User: An isoleucine on a target helix meets both a CDR and the framework of this nanobody. The target is a DUF3310 domain-containing protein from the Terrabacteria group.

Target: MTDNINHPEHYESGPYECILLTEKCSFNVGNMIKYVWRHRLKNHPVEDLQKALWYARRAKEDSEAFGPCRRAFRYTSNMDTGTFEWPGTDFKTLLNIKKNFCQTPAEKQFYDALMTENSDKAIEALETLIKEAEQ

Starting nanobody: QVQLQESGGGLVQAGGSLRLSCAASGTTLSRYYNGWYRQAPGKERELVAGILYNGSINYADSVKSRFTISRDNAKNTVYLQMNSLKPEDTAVYYCAAIYLGPRIISYWGQGTQVTVSS

Computed backbone of the complex, before any changes:
Amino acid sequence: MTDNINHPEHYESGPYECILLTEKCSFNVGNMIKYVWRHRLKNHPVEDLQKALWYARRAKEDSEAFGPCRRAFRYTSNMDTGTFEWPGTDFKTLLNIKKNFCQTPAEKQFYDALMTENSDKAIEALETLIKEAEQ
Amino acid sequence: QVQLQESGGGLVQAGGSLRLSCAASGTTLSRYYNGWYRQAPGKERELVAGILYNGSINYADSVKSRFTISRDNAKNTVYLQMNSLKPEDTAVYYCAAIYLGPRIISYWGQGTQVTVSS
């Protein structure tokens, strides 16, 4: 037996499970993040990125936050037990880590836009990602 | 009680080297994302380098090729080797252990000052 491990493939998806980000967001913003996250892991990266862009535009049209929604608010912030606390939410902590595992500047720009909940910059990064994936 | 203790900071001339250490007690560091963060006066704290529980490593662009993160599981210690130091590297450096589960749990050290003179 050379493989005793019977788990899902977590390494394909990045430094943690994408649901840790998406579960904190609206349906549209969560799906945008999901399709950006997985586009390198699937056979159809351009299609995934186009889906992400569709959800991003829908979220912006509906004036949805490009960050945590109300039902994901702040209850987890009370679990920090360290001697010195980093200011911010679990969402920003996760983004900071994910950003540093990104392979291209456009991927970093996408997650950076979410750090400031900037819908225009997120969409701009998505358009760049799509252009790069079409090449 | 989980505690993280940084050491190895100090004053160094530009071009010099320092090695930071972060020793942990009360937990096993290899279960966490172990990160080095830094904060200069008037700036936000930024991630400098990290090592994931599975050994994958990341660096901020500003420190790539100059800094090396490593973890010694036997000593329960994370290190940051800093070479070719620049005045822009001047900051308080913090060690973090971050559990990336369904709930995020973060432990932080007190910080160690690094000052790079020109």
């Amino acid at each position: 037996m050379t493989d005793n491990i019977n788990h899902p493939e977590h390494y394909e998806s990045g430094p943690y499970e994408c649901i840790l980000l998406t579960e904190k967001c609206s349906f549209n913003v969560g799906n945008m993040i999901k399709y950006v996250w997985r586009h390198r892991l699937k056979n159809h990266p351009v299609e995934d990125l186009q889906k992400a862009l569709w959800y991003a535009r829908r979220a912006k049209e509906d004036s949805e936050a490009f960050g945590p929604c109300r039902r994901a608010f702040r209850y987890t912030s009370n679990m920090d037990t360290g001697t010195f606390e980093w200011p911010g939410t679990d969402f920003k902590t996760l983004l900071n880590i994910k950003k540093n595992f990104c392979q291209t500047p456009a991927e970093k720009q996408f997650y950076d836009a979410l750090m400031t909940e900037n819908s225009d910059k997120a969409i701009e990064a998505l358009e760049t990602l799509i252009k790069e994936a079409e090449q | 009680q989980v505690q993280l203790q940084e050491s190895g900071g100090g004053l160094v001339q530009a071009g010099g080297s320092l090695r930071l250490s972060c020793a942990a007690s009360g937990t096993t560091l290899s279960r966490y994302y172990n990160g080095w963060y830094r904060q200069a006066p008037g700036k936000e704290r930024e991630l400098v380098a990290g090592i994931l529980y599975n050994g994958s490593i990341n660096y901020a662009d500003s420190v790539k090729s100059r800094f090396t993160i490593s973890r010694d599981n036997a000593k329960n210690t994370v290190y940051l080797q800093m070479n070719s130091l620049k005045p822009e590297d001047t900051a308080v450096y913090y060690c973090a252990a971050i559990y990336l589960g369904p709930r995020i749990i973060s432990y932080w050290g007190q910080g160690t000052q690094v000052t790079v003179s020109s």

How do they fit together?

Model: Structures and binding changes here are all computed, not measured in a lab. Numbering is sequential along each chain, not by an antibody scheme.

That isoleucine is the target's I97, touched by binder Y33 in CDR1 and framework L47. In CDR2, L52 meets target P15, and N58 meets target N100 and F101. In CDR3, I98 rests on target T93, L100 on Y16, and I104 on D90 and L94. Framework D61 forms a salt bridge with target K108.

User: Does Y53T/L100P bind better or worse than the start?

Model: Far worse, by prediction, with no reliable pose. Y53 in CDR2 only grazed target P15, while L100 lay against target Y16. Proline shortens that side chain and constrains the backbone, which may explain the loss.

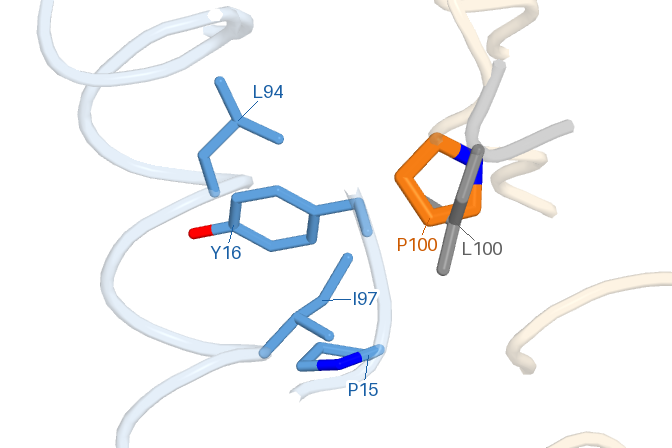
L100P near target P15, Y16 and I97, with the old side chain gray, the new one orange and target residues blue. Here and below, any dashes link polar atoms that lie close in one sampled model; some don't hold up in repeat predictions, and the text doesn't count them.

User: Is G101V/I104K a good idea for binding?

Model: No, predicted affinity falls steeply and the placement becomes uncertain. Valine adds bulk where CDR3's G101 skimmed target L20. Lysine could pair with target D90, but probably replaces isoleucine poorly against the hydrophobic L94.

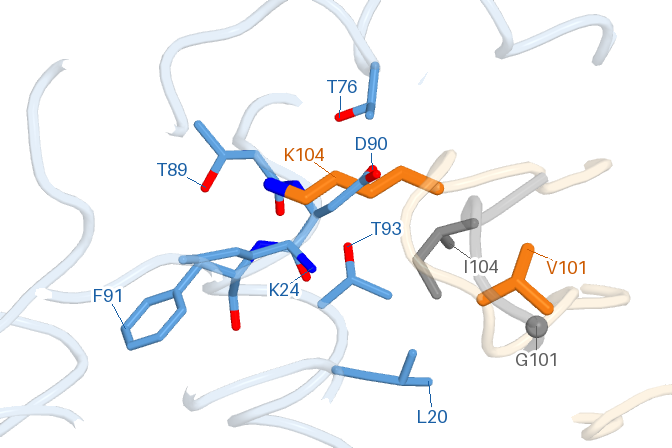
G101V/I104K laid onto the earlier pose, near target L20, D90 and T93.

User: How does L100M/R103G/I104F change binding?

Model: It sharply erodes modelled binding, leaving no dependable pose. R103 had no stable contact. The other edits stay hydrophobic but reshape the side chains facing target Y16 and L94, so shape may matter here.

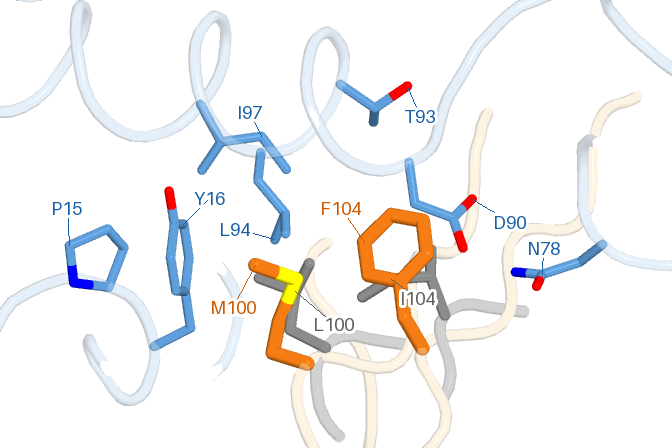
L100M and I104F near target Y16, D90 and L94.

User: Is Y53L/Y107F deleterious?

Model: No, it is predicted to be neutral, so the start remains the best design so far. In a shifted pose, L53 loses the faint touch on target P15, and F107 in CDR3 gains one on target T81. Both look peripheral.

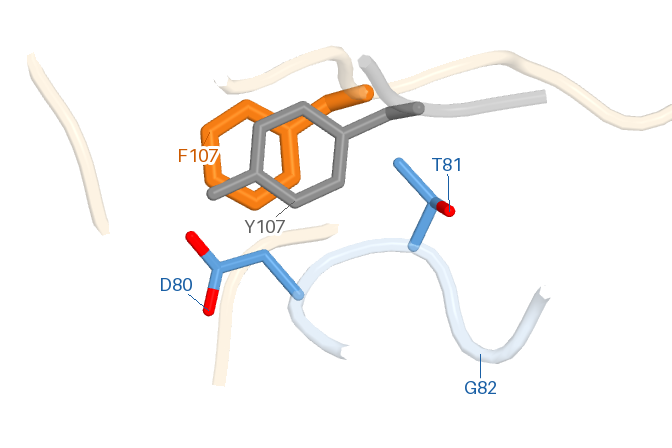
Y107F near target D80, T81 and G82.

User: Is Y33F/Y53H/I57M better or worse?

Model: Better; predicted binding improves, making this the best design so far. F33 still rests on target I97, a nonpolar partner with no use for a hydroxyl. H53 and M57 give up light CDR2 contacts with target P15 and F101. Hydrogen bonds appear from binder N58 to target N100, and from I104's backbone to target D90. No single edit can be credited.

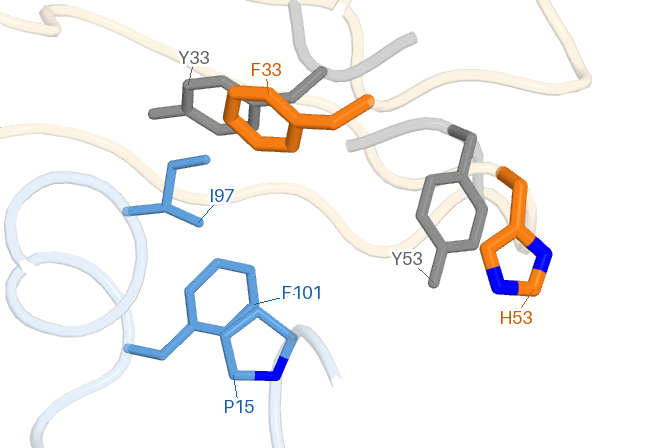
Y33F and Y53H near target P15, I97 and F101.

User: Building on that, is N58H/Y107T a good idea?

Model: No, expected binding drops. H58 keeps target F101 but loses its packing and hydrogen bond with N100, perhaps because the ring fits less well. T107 stops brushing target D80 and T81. The pose shifts, bringing binder F33 onto target F101 and L47 onto N100, apparently without compensating.

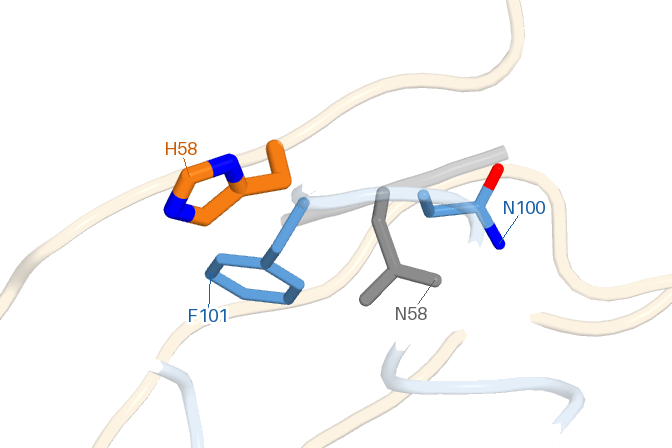
N58H beside target N100 and F101.

User: What does F33Y/N58D do?

Model: It weakens predicted binding. Y33 keeps target I97. D58 still lies against target N100 and F101, but hydrogen-bonds to F101's backbone instead of N100. The pose moves, and binder S56 reaches target H10. The added charge or hydroxyl may be costly beside these nonpolar side chains.

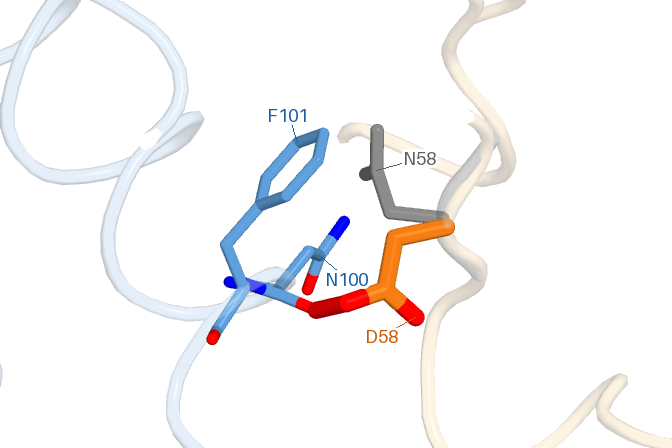
N58D near target N100 and F101, with the old binder laid onto the new pose.

User: Is T28I/F33Y deleterious?

Model: Yes, according to the prediction. Position 28 in CDR1 has no lasting contact either way. Y33 still meets target I97, but the pose shifts and binder N58 loses its hydrogen bond to target N100. That casts suspicion on the hydroxyl, without excluding T28I.

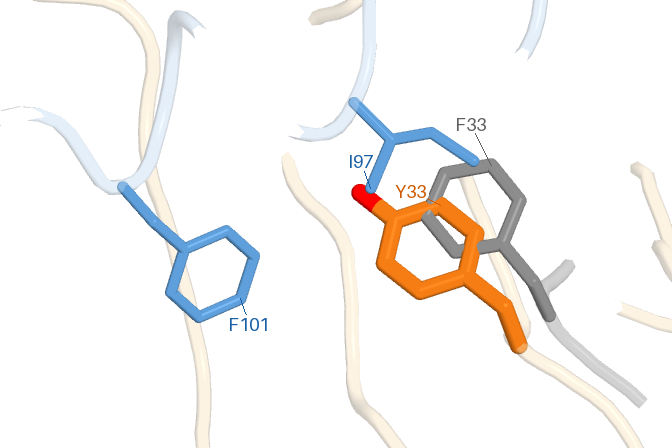
F33Y near target I97 and F101.

User: Would N58H/L100Y/I104V bind better or worse?

Model: Much worse in the prediction, which finds no convincing pose. Tyrosine enlarges the side chain lying on target Y16 and I97, valine trims the one on D90 and L94, and histidine replaces the hydrogen-bond partner of target N100. Any of these could spoil the fit.

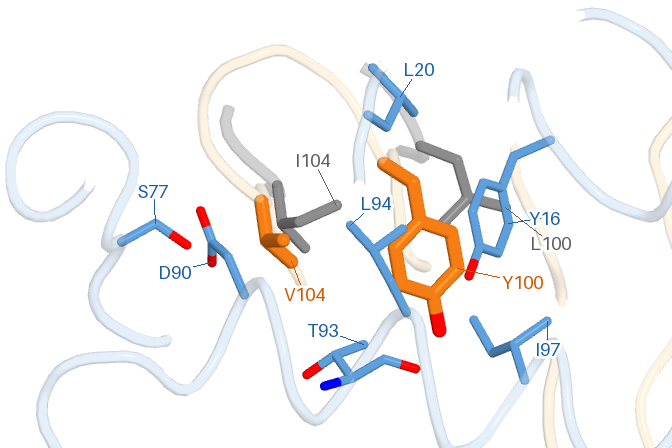
L100Y and I104V laid onto the earlier pose, near target Y16, D90, L94 and I97.

User: Good idea or bad: N58R/G101L/I104F?

Model: Bad; computed affinity plunges and no pose is trustworthy. Every edit adds bulk, facing target N100, L20 and L94 respectively, so crowding is plausible.

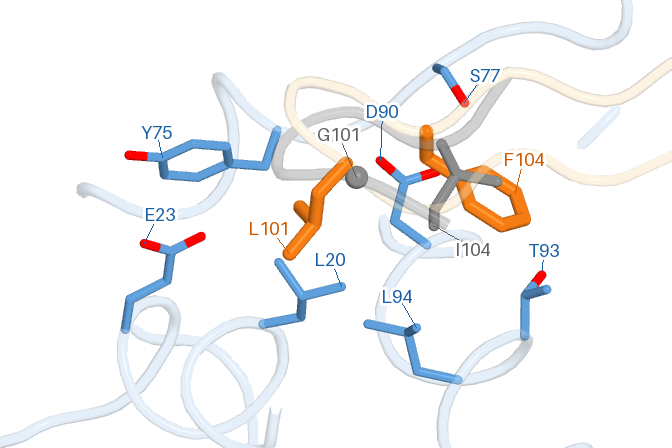
G101L and I104F laid onto the earlier pose, near target L20, D90 and L94.

User: How does F33Y/N58T/Y107F affect binding?

Model: It leaves predicted binding about as it is, and is not carried forward. T58 keeps target N100 and F101 and hydrogen-bonds to N100's backbone. Y33 touches target F101 as well as I97, while F107 loses its faint contacts. As the pose shifts, binder L47 trades target I97 for N100, I98 gains I97, and I104 gains T93. Tyrosine at 33 thus seems tolerable in some combinations.

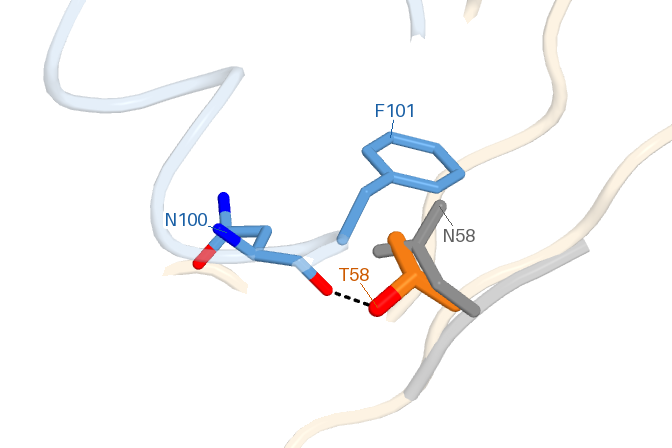
N58T near target N100 and F101, with the old binder laid onto the new pose.

User: Is F33W/Y59H deleterious?

Model: Yes, modelled binding declines. W33 keeps target I97 and adds a hydrogen bond to P15's backbone, while CDR2's position 59 grazes target F101 instead of N100. The pose shifts, perhaps to accommodate the larger ring: binder L47 gains target N100, but N58 loses its hydrogen bond there.

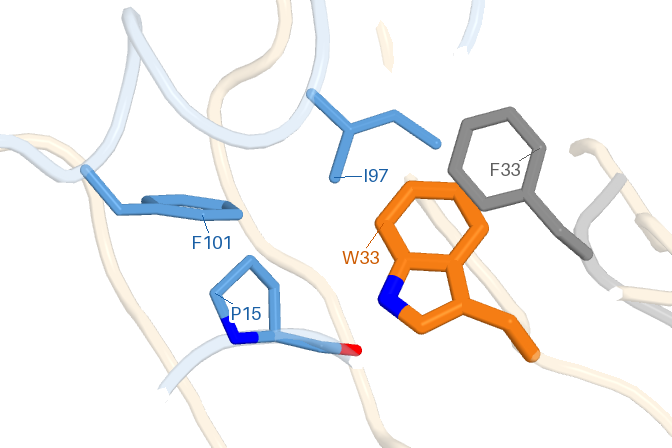
F33W near target P15, I97 and F101.

User: Is L52F/P102M/Y107N better or worse?

Model: Predicted binding is far worse, with no settled pose. L52 lay against target P15 and F101, where a ring may be too large. P102 only skimmed target L20, E23 and K24, but may have shaped CDR3. Y107's contacts were slight.

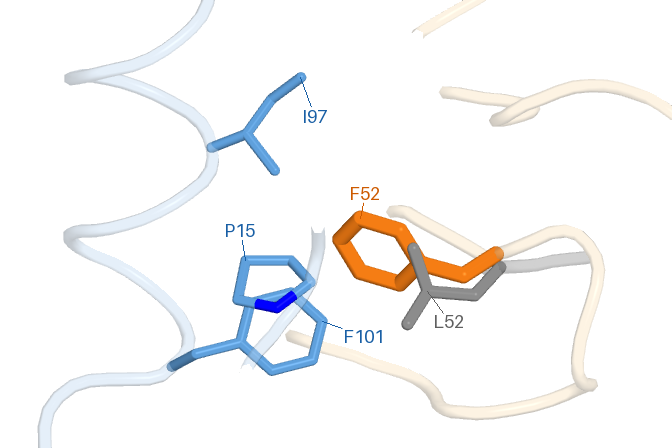
L52F laid onto the earlier pose, near target P15, I97 and F101.

User: Is N58S/S106H a good idea?

Model: Yes, predicted affinity rises, and this becomes the best design so far. The smaller S58 keeps its packing on target N100 and F101 without the hydrogen bond, so that bond seems dispensable. In CDR3, S106 only brushed target M79, whereas the longer H106 hydrogen-bonds to T93. The pose shifts and binder Y107 settles on target T81. Either edit could be responsible.

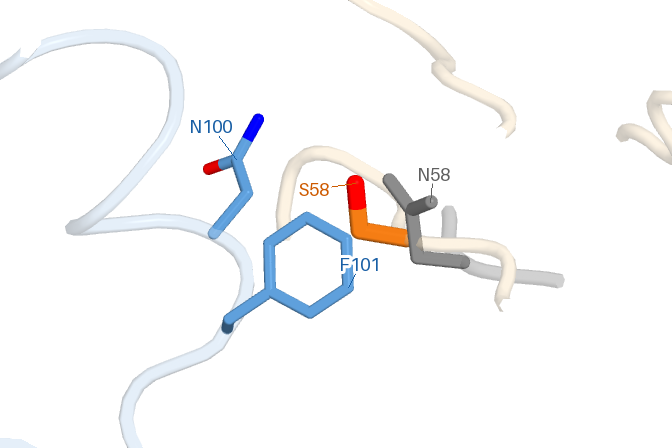
N58S beside target N100 and F101.

User: From there, what does L52I/I98L do?

Model: It boosts modelled binding, and both edits join the best design so far. I52 keeps target P15 but leaves F101. L98 only grazes target T93 and I97, and in the shifted pose binder I104 gains T93. The H106 hydrogen bond and Y107 packing disappear. These contacts don't readily explain the gain, though the altered branching may seat the loops better.

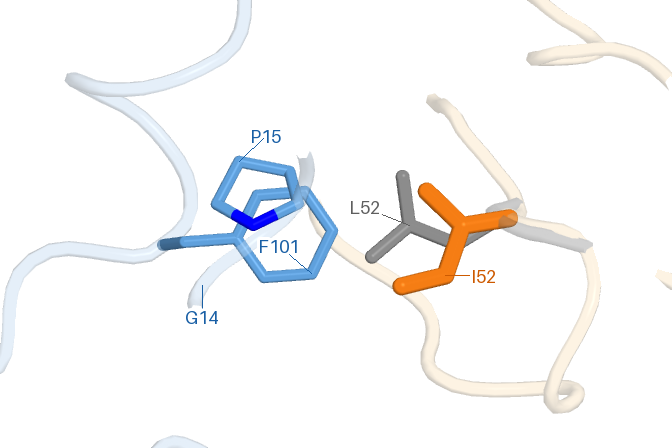
L52I near target G14, P15 and F101, with the old binder laid onto the new pose.

User: Is F33W/L100M/P102S deleterious?

Model: Yes, severely so in the prediction, and no reliable pose emerges. Tryptophan and methionine both alter the packing around target I97, and serine may loosen the CDR3 turn near target L20 and E23.

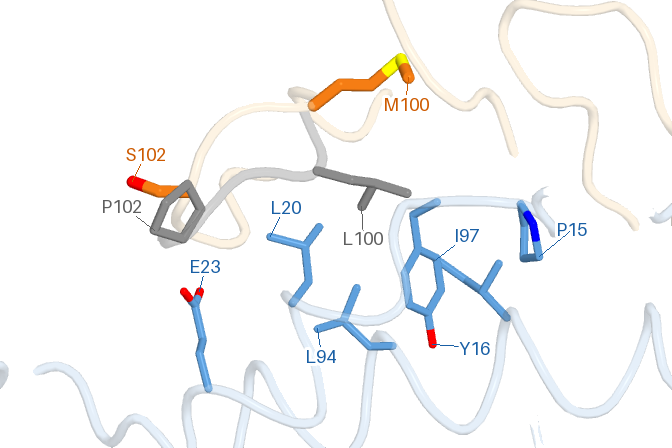
L100M and P102S laid onto the earlier pose, near target Y16, L20, E23 and I97.

User: Does L100E/G101D bind better or worse?

Model: Far worse, by prediction. The nanobody takes a different pose, where neither new residue holds a contact. Negative charges probably suit the hydrophobic surface of target Y16, I97 and L20 poorly.

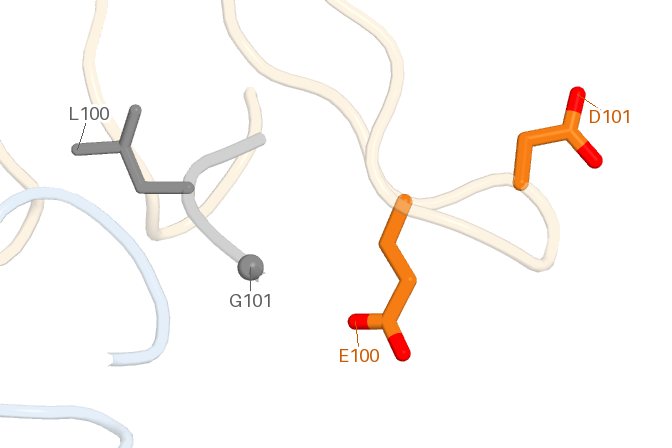
L100E/G101D with the old binder laid onto the new pose and no target residue close enough to draw.

User: Good idea or bad: S58I/L100M/H106Q?

Model: Bad; expected binding falls heavily, without a credible pose. Isoleucine adds bulk against target N100 and F101, while H106 only brushed target D90 and T93. Flexible methionine may fit target Y16 and I97 less snugly than leucine, though this edit never appears alone.

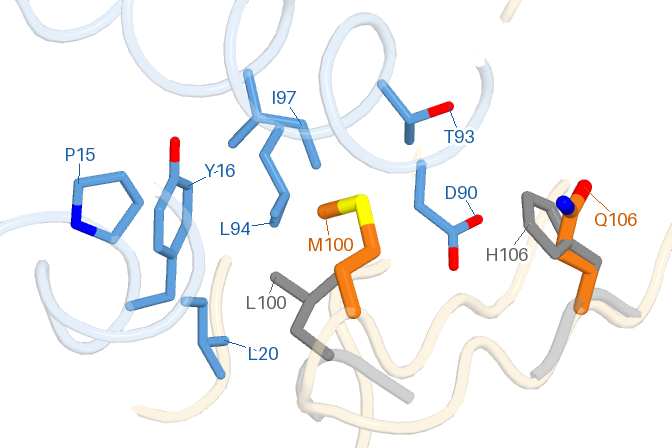
L100M and H106Q laid onto the earlier pose, near target Y16, D90, T93 and I97.

User: Which design is best overall?

Model: The one carrying Y33F/L52I/Y53H/I57M/N58S/I98L/S106H. It is predicted to bind far better than the start, with a confidently modelled interface.

Final design: QVQLQESGGGLVQAGGSLRLSCAASGTTLSRYFNGWYRQAPGKERELVAGIIHNGSMSYADSVKSRFTISRDNAKNTVYLQMNSLKPEDTAVYYCAALYLGPRIIHYWGQGTQVTVSS

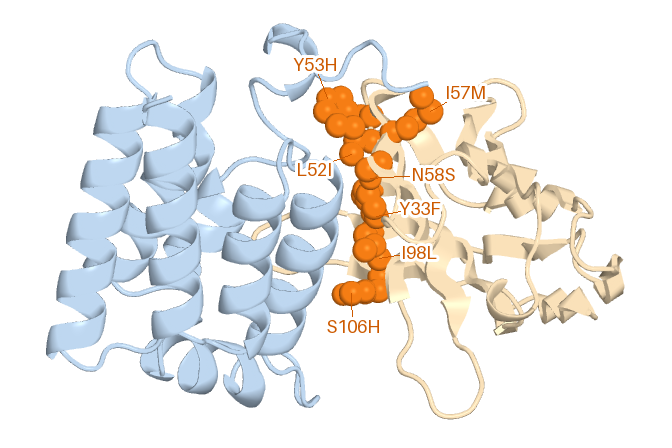
The final complex, with the target pale blue, the binder pale orange and side chains differing from the start as orange spheres.

User: So what does this target want from a binder?

Model: The predictions favor hydrophobic side chains of the right shape. Binder F33, L47 and L100 surround target I97, with L100 also covering Y16. Binder I104 rests on target D90, T93 and L94, its backbone hydrogen-bonded to D90. They also favor an aliphatic residue at 52 against target P15, and a small, uncharged polar one at 58 against N100 and F101. Binder D61 supplies a negative charge for target K108, although binder K64 puts a like charge near that lysine.

They favor leaving L100, G101, P102 and I104 alone: every trial changing any of them fares far worse, though always with several edits at once. Charges at 100, 101 or 104, bulk at 52 or 58, and tryptophan at 33 all look best avoided.